The target is dTDP-4-dehydrorhamnose 3,5-epimerase from Alteromonadales, possibly a single domain of it.

Target sequence: MSNPIAAEGLHLLQELEAAMRSRGLWSQTPPGAEALSSQAPFACDTLTFEQWLQFIFVPKLTALIEANEPLPGAMKILPMAQQSWRDTPDTQRVERVLARFDALYEEA

Starting nanobody, numbered sequentially along the chain: QVQLQESGGGLVQPGGSLRLSCAASGDISKFSNMGWYRQSPGKQRELVATILRGFGIFHVYSVKGRFTISRENAKNAWYLQMNSLKPEDTGVYYCHAESSSGTESWGQGTQVTVSS

Co-folded model of the target and the binder:
């Protein structure tokens, strides 16, 4: 039996990567290992929002979906993007994908 | 519905520090996110920092390196340590939380004024 929320979540992750690549927000080189440490709040303080999306959000959500783990519930990622990209042009495609993430998990 | 109450606001000189506290009437371990927003005069309420359960902490760029959000589950509270305050940080600061089902709770707000 398919899980439509999990399937849509995986689809949105693919769309997020595509939108970020198209806008030039997807990095080919990861940040240093200390910046990615899950034990340090510094990871959130040393990463740009687009780095946080690529190196924290996407891998963690993908792992949860693939392991059939419960998702953490409602998220408000769109406000983070709107604040982070207030002065960054042409981010609307990425923001629309993030709005769909917010909507998907509020209904779960 | 969980009730939220901010404290710790006030008047401070540029370069100063304040620590805001948000006390919740219920168990904060059940929230999917908890955070701080601010509203400057004439502007919309804006996110400052948030804790996303399972994904970590996020601070907006304008406060990165100066503000730190933290939580104490045992006290049903979270905090915003604000250092190196600037006049542009002036505004009403609100704590916010959201349950996993999407139910939002907001505090009443606490004024922070950064002025010489």
């Amino acid at each position: 039996m398919s899980n439509p929320i999990a399937a849509e979540g995986l689809h949105l992750l693919q769309e997020l990567e595509a939108a970020m690549r198209s806008r030039g927000l997807w990095s080919q080189t990861p940040p240093g290992a200390e910046a990615l440490s899950s034990q340090a709040p510094f990871a959130c303080d040393t990463l740009t929002f687009e780095q946080w999306l690529q190196f924290i959000f996407v891998p963690k959500l993908t792992a949860l979906i693939e392991a059939n783990e419960p998702l953490p519930g409602a998220m408000k990622i769109l406000p983070m993007a709107q604040q982070s990209w207030r002065d960054t042009p042409d981010t609307q495609r990425v923001e629309r994908v993030l709005a769909r993430f917010d909507a998907l998990y509020e209904e779960a | 519905q969980v009730q939220l109450q901010e404290s710790g606001g006030g008047l401070v000189q540029p370069g100063g520090s304040l620590r805001l506290s948000c006390a919740a009437s219920g168990d904060i371990s059940k929230f999917s996110n908890m955070g701080w927003y601010r509203q400057s005069p004439g502007k919309q309420r804006e996110l400052v920092a948030t804790i996303l359960r399972g994904f970590g902490i996020f601070h907006v760029y304008s406060v990165k390196g100066r503000f730190t959000i933290s939580r104490e589950n045992a006290k049903n509270a979270w905090y915003l340590q604000m250092n190196s305050l600037k006049p542009e940080d002036t505004g009403v600061y609100y704590c916010h939380a959201e349950s996993s089902s999407g139910t939002e709770s907001w505090g009443q707000g606490t004024q922070v004024t950064v002025s010489s």

Nothing here is measured in the lab: all structures and binding effects are computational predictions.

## Variant 1: positions 56 and 58

Changing G to S at position 56 and F to Y at position 58, both in the binder's CDR2, is predicted to be harmful. Each adds a hydroxyl, but the model cannot place either design reliably on the target, so contacts offer no explanation. The starting design remains the baseline.

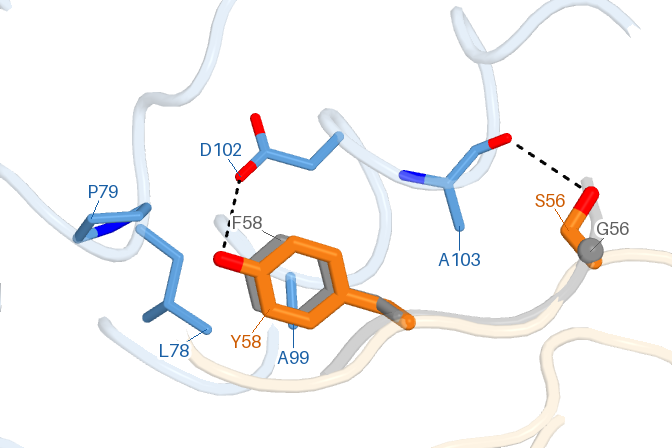
G to S at 56 and F to Y at 58 near target L78, P79 and D102, with the old binder laid onto the new pose (old side chains gray, new orange, target blue). These views use one predicted model apiece and draw its polar contacts as dashes; the text counts only contacts that most of the models share.

## Variant 2: positions 101 and 102

With S to N at position 101 and G to L at position 102, the binder is less likely to bind, by the model. These changes add bulk to CDR3, and the pose stays uncertain. Neither is kept.

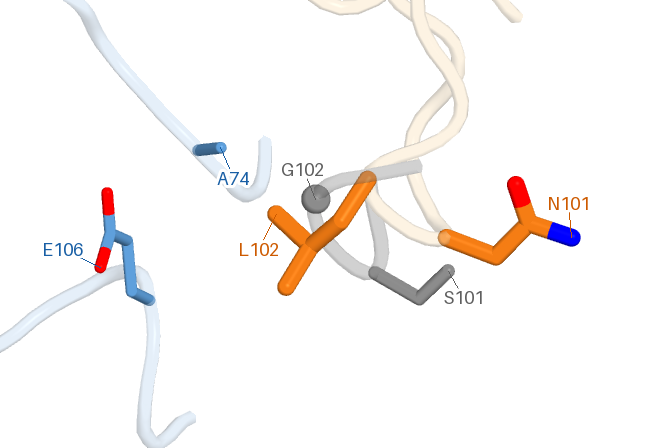
S to N at 101 and G to L at 102, with target A74 and E106.

## Variant 3: positions 55 and 58

F to S at position 55 with F to Y at position 58 is computed to be unfavorable and is dropped. CDR2 loses one aromatic ring and another becomes more polar, with no dependable pose to interpret.

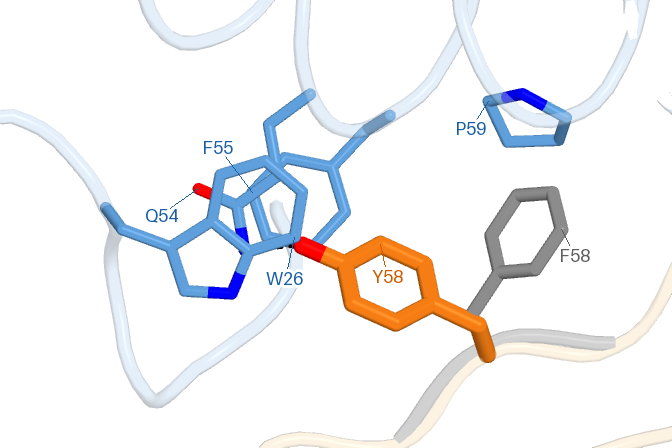
F to Y at 58 near target W26, Q54 and F55, with the old binder laid onto the new pose.

## Variant 4: positions 32 and 53

S to R at position 32 and R to H at position 53 are predicted to be harmful together. The pair effectively moves a positive charge from CDR2 to CDR1. Placement remains unresolved, and the baseline stands.

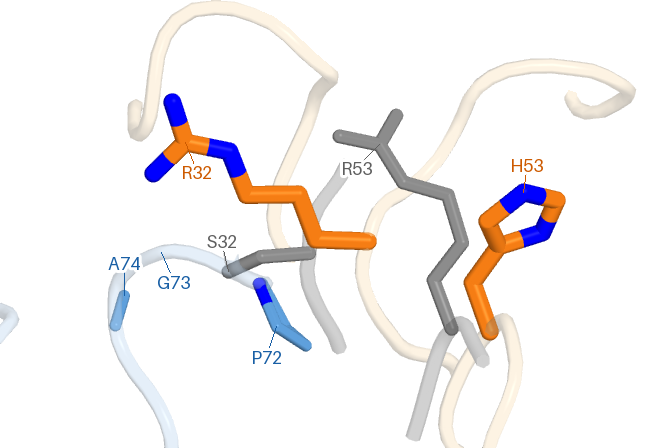
S to R at 32 and R to H at 53, with target P72, G73 and A74.

## Variant 5: positions 53 and 55

The model rates R to L at position 53 plus F to S at position 55 as less likely to bind. CDR2 gives up a charge and a ring without finding a clear docking site, and the variant is discarded.

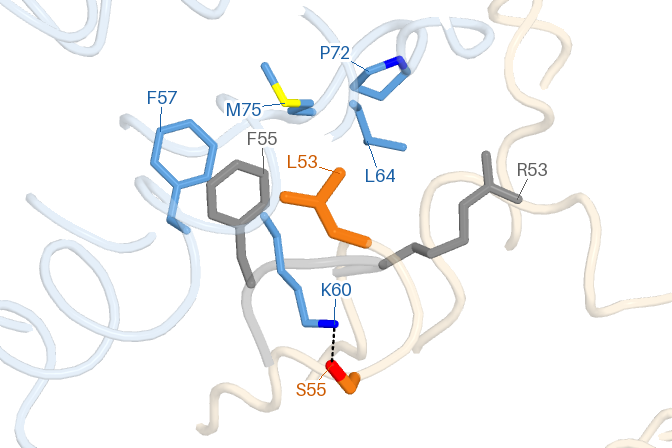
R to L at 53 and F to S at 55 near target F57, K60 and L64, with the old binder laid onto the new pose.

## Variant 6: positions 32 and 58

Combining S to I at position 32 with F to D at position 58 is computed to be unfavorable. A small polar CDR1 residue turns hydrophobic and a CDR2 ring becomes an acid. The pose is again unreliable, and both are left behind.

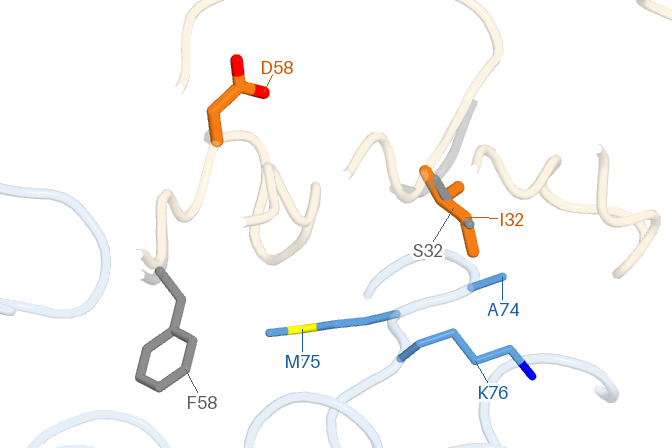
S to I at 32 and F to D at 58 near target A74, M75 and K76, with the old binder laid onto the new pose.

## Variant 7: positions 53 and 56

R to Y at position 53 with G to R at position 56 is predicted to be harmful. CDR2 keeps its net charge but loses a flexible glycine. No trustworthy contacts emerge, and the baseline is unchanged.

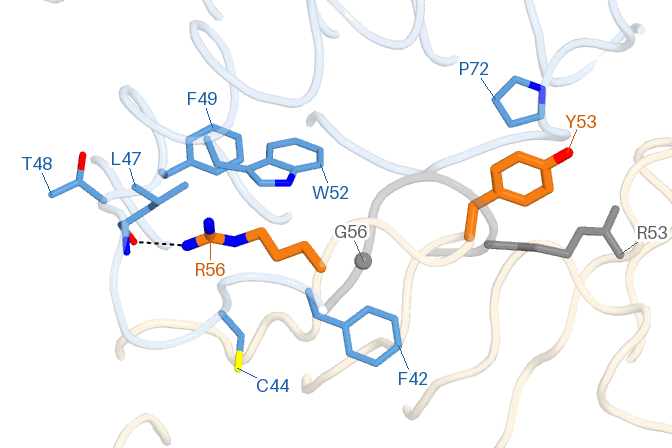
R to Y at 53 and G to R at 56, with target F42, F49 and W52.

## Variant 8: positions 53 and 56

After R to K at position 53 and G to V at position 56, binding is less likely, by the model. Valine restricts the backbone more than glycine, though the uncertain pose leaves the cause open. The pair is dropped.

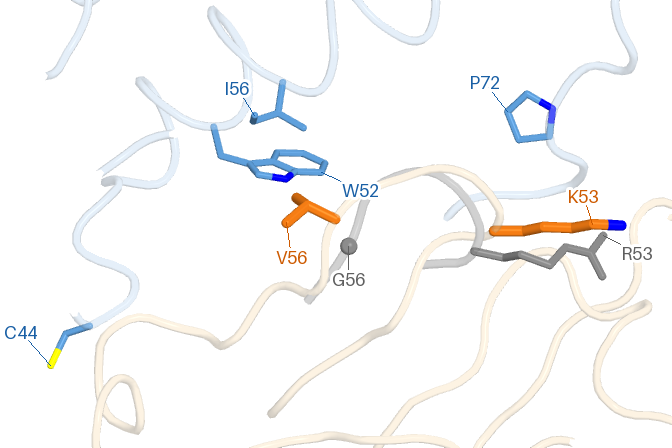
R to K at 53 and G to V at 56, with target C44, W52 and I56.

## Variant 9: positions 55 and 98

F to Q at position 55 and E to Q at position 98 give an unfavorable computed result. Neutral amides replace a CDR2 ring and a CDR3 acid, still without a settled pose. The starting design stays the baseline.

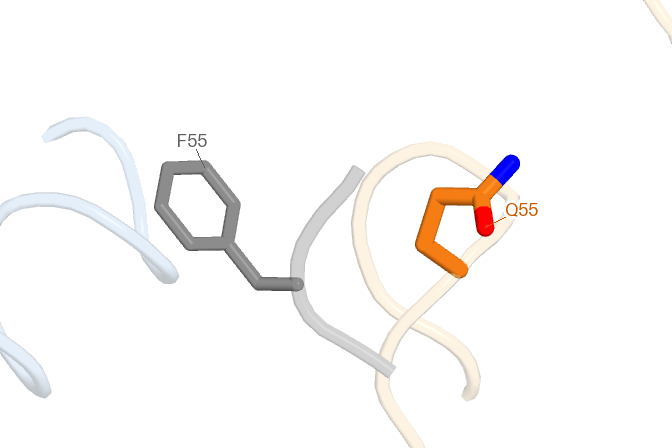
F to Q at 55, with the old binder laid onto the new pose and no target residue close enough to draw.

## Variant 10: positions 54 and 57

G to F at position 54 with I to P at position 57 is predicted to be helpful. The model now places the binder confidently. In CDR2, F54 rests against target L64 and P72, while P57 meets target C44.

The new ring plausibly covers a hydrophobic patch that glycine cannot, and proline may stiffen the loop, but their contributions cannot be separated. This variant becomes the baseline.

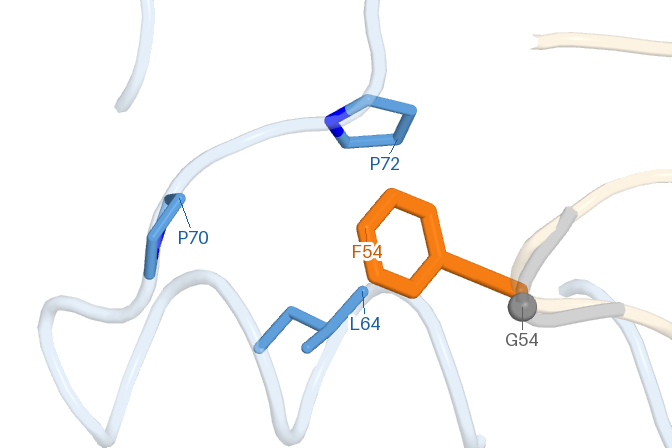
G to F at 54, with target L64, P70 and P72.

## Variant 11: positions 52 and 100

With L to F at position 52 and S to R at position 100, the binder is far more likely to bind, by the model. In CDR2, L52 lies against target W52 and M80; F52 keeps both and also reaches I77. In CDR3, R100 retains serine's backbone-to-backbone hydrogen bond with target A74, adds one to the backbone of L71 and leans on G73. Binder L47 and T50 lose contact with target M80.

The larger ring probably fills the hydrophobic site better, while arginine reaches further along the target loop. Both changes enter the baseline, sharing the credit.

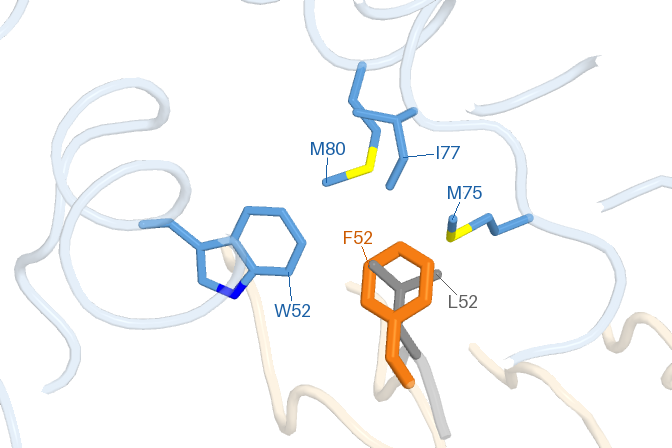
L to F at 52, with target W52, M75, I77 and M80.

## Variant 12: positions 98 and 100

E to D at position 98 with R to K at position 100 is predicted to be harmless, with no real gain. The shorter acid keeps the salt bridge to target K76 but loses contact with A74. K100 keeps the backbone bond to target A74 and gives up L71 and G73. The lost contacts appear dispensable when both charges are preserved. The baseline retains E98 and R100.

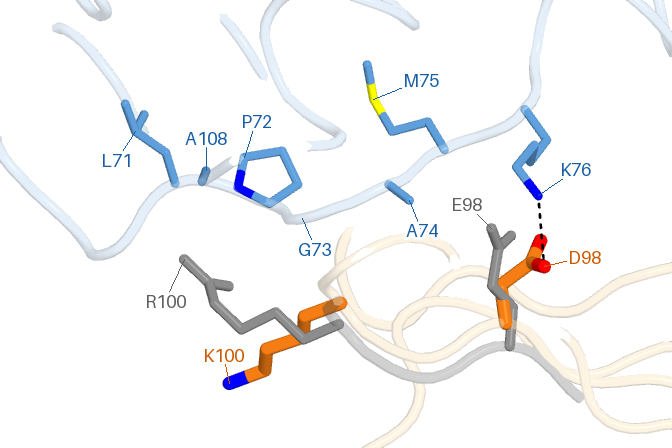
E to D at 98 and R to K at 100, with target L71, G73, A74 and K76.

## Variant 13: positions 31 and 50

F to L at position 31 and T to V at position 50 are computed to be favorable. CDR1 position 31 has no consistent target contact before or after. In CDR2, T50 has none either, whereas V50 just grazes target M80. A methyl in place of a hydroxyl may suit that nonpolar neighbor, but so slight a contact explains little. Both changes are carried forward.

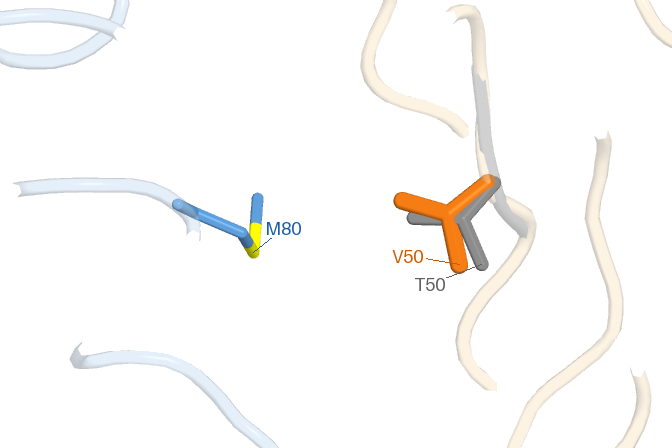
T to V at 50, with target M80.

## Variant 14: positions 32 and 56

S to T at position 32 plus G to D at position 56 is predicted to be very harmful. T32 preserves serine's hydrogen bond to the backbone of target A74, while D56 loses glycine's faint contact with target F42.

The pose shifts, and binder F55 leaves target L61 and P72. Binder L47 loses its backbone bond to target Q83 and picks up M80, as binder E46 engages Q83. An acid may disturb the hydrophobic CDR2 loop, though T32 could also contribute. The baseline stands.

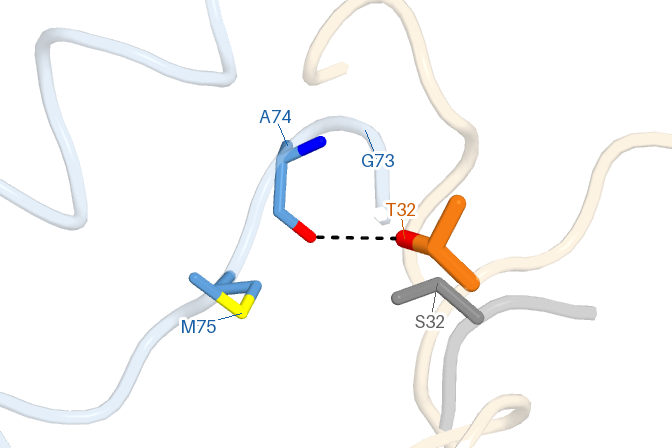
S to T at 32, with target G73, A74 and M75.

## Variant 15: positions 100 and 101

The model finds R to S at position 100 with S to D at position 101 less likely to bind. S100 keeps the backbone bond to target A74 but loses L71 and G73. D101, like serine, only brushes A74, and binder F52 loses target M75.

Variant 12 sheds the same L71 and G73 contacts at no predicted cost, so the shorter side chain at 100 or the more negative CDR3 may matter more. Neither change is kept.

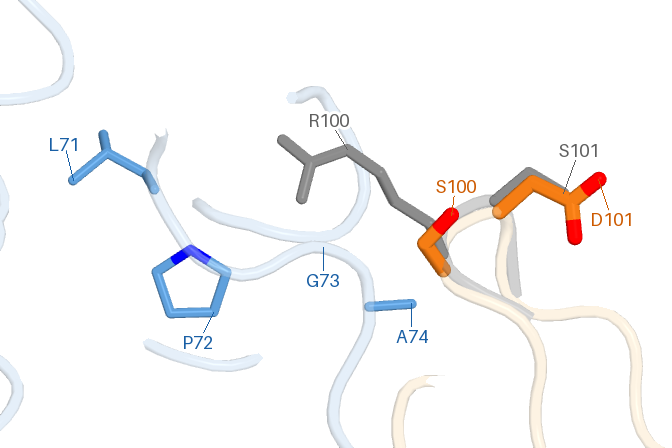
R to S at 100 and S to D at 101, with target L71, G73 and A74.

## Variant 16: positions 58 and 99

F to I at position 58 with S to R at position 99 is computed to be strongly unfavorable. I58 touches the same target residues as F58, namely F49, W52 and M80, and position 99 still only skims A74. Binder K64 trades target T46 for the backbone of target L47. Binder L47 gains target M80, and binder F55 gains a backbone bond to target W52.

These contacts do not explain so large a drop, although isoleucine may fit the aromatic patch less well than a flat ring. The variant is set aside.

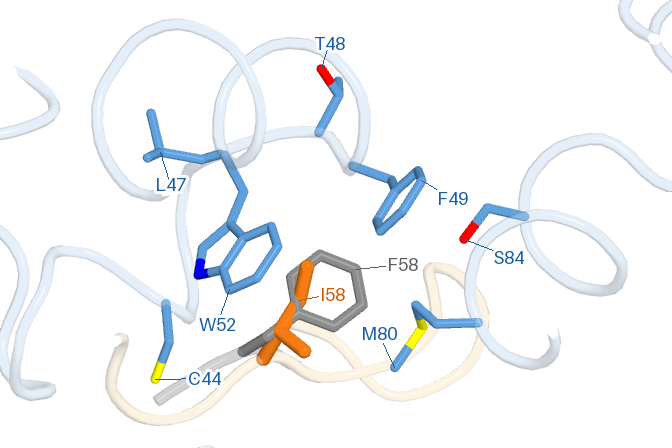
F to I at 58, with target F49, W52 and M80.

## Variant 17: positions 101 and 102

S to N at position 101 and G to V at position 102 leave the binder much less likely to bind, by the model. Both original residues lightly touch target A74. N101 loses that contact, while V102 presses against target A74 and E106. Binder E104 gains a salt bridge to target K76, and binder F52 loses M75.

Despite the added contacts, the larger residues may strain the CDR3 turn, which would also fit variant 2. The baseline is retained.

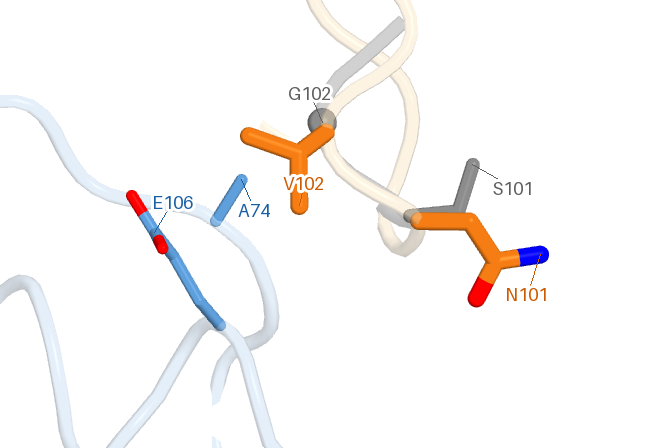
S to N at 101 and G to V at 102, with target A74 and E106.

## Final design and what the target wants

Variant 13 is the best overall, carrying L31, V50, F52, F54, P57 and R100. It has a confidently modelled interface and is predicted to be far more likely to bind than the start.

Final sequence: QVQLQESGGGLVQPGGSLRLSCAASGDISKLSNMGWYRQSPGKQRELVAVIFRFFGPFHVYSVKGRFTISRENAKNAWYLQMNSLKPEDTGVYYCHAESRSGTESWGQGTQVTVSS

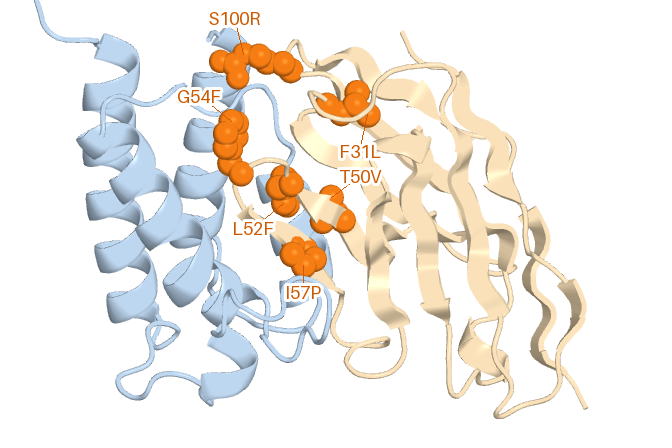
The final complex, with the target pale blue, the binder pale orange and side chains differing from the start as orange spheres.

The predictions favor an aromatic CDR2 against the target's hydrophobic surface. Binder F52 covers target W52, M75, I77 and M80, and F54 covers L64 and P72. Binder F55 spans target W52, F57, K60, L61 and P72, while F58 sits on F49, W52 and M80. Between them, binder P57 contacts target F42 and forms a backbone bond to W52.

Along the neighboring target loop, the model favors polar partners: binder S32 bonding to the A74 backbone, an acid at 98 facing K76, and a long basic residue at 100, whose backbone also bonds to A74. In the framework, binder L47 and K64 add hydrogen bonds to target Q83 and T46.

The predictions argue against replacing binder F55, F58 or G56, enlarging positions 101 and 102 together, or making CDR3 more negative. Each warning rests on paired changes, some without a reliable pose, so none isolates a single residue.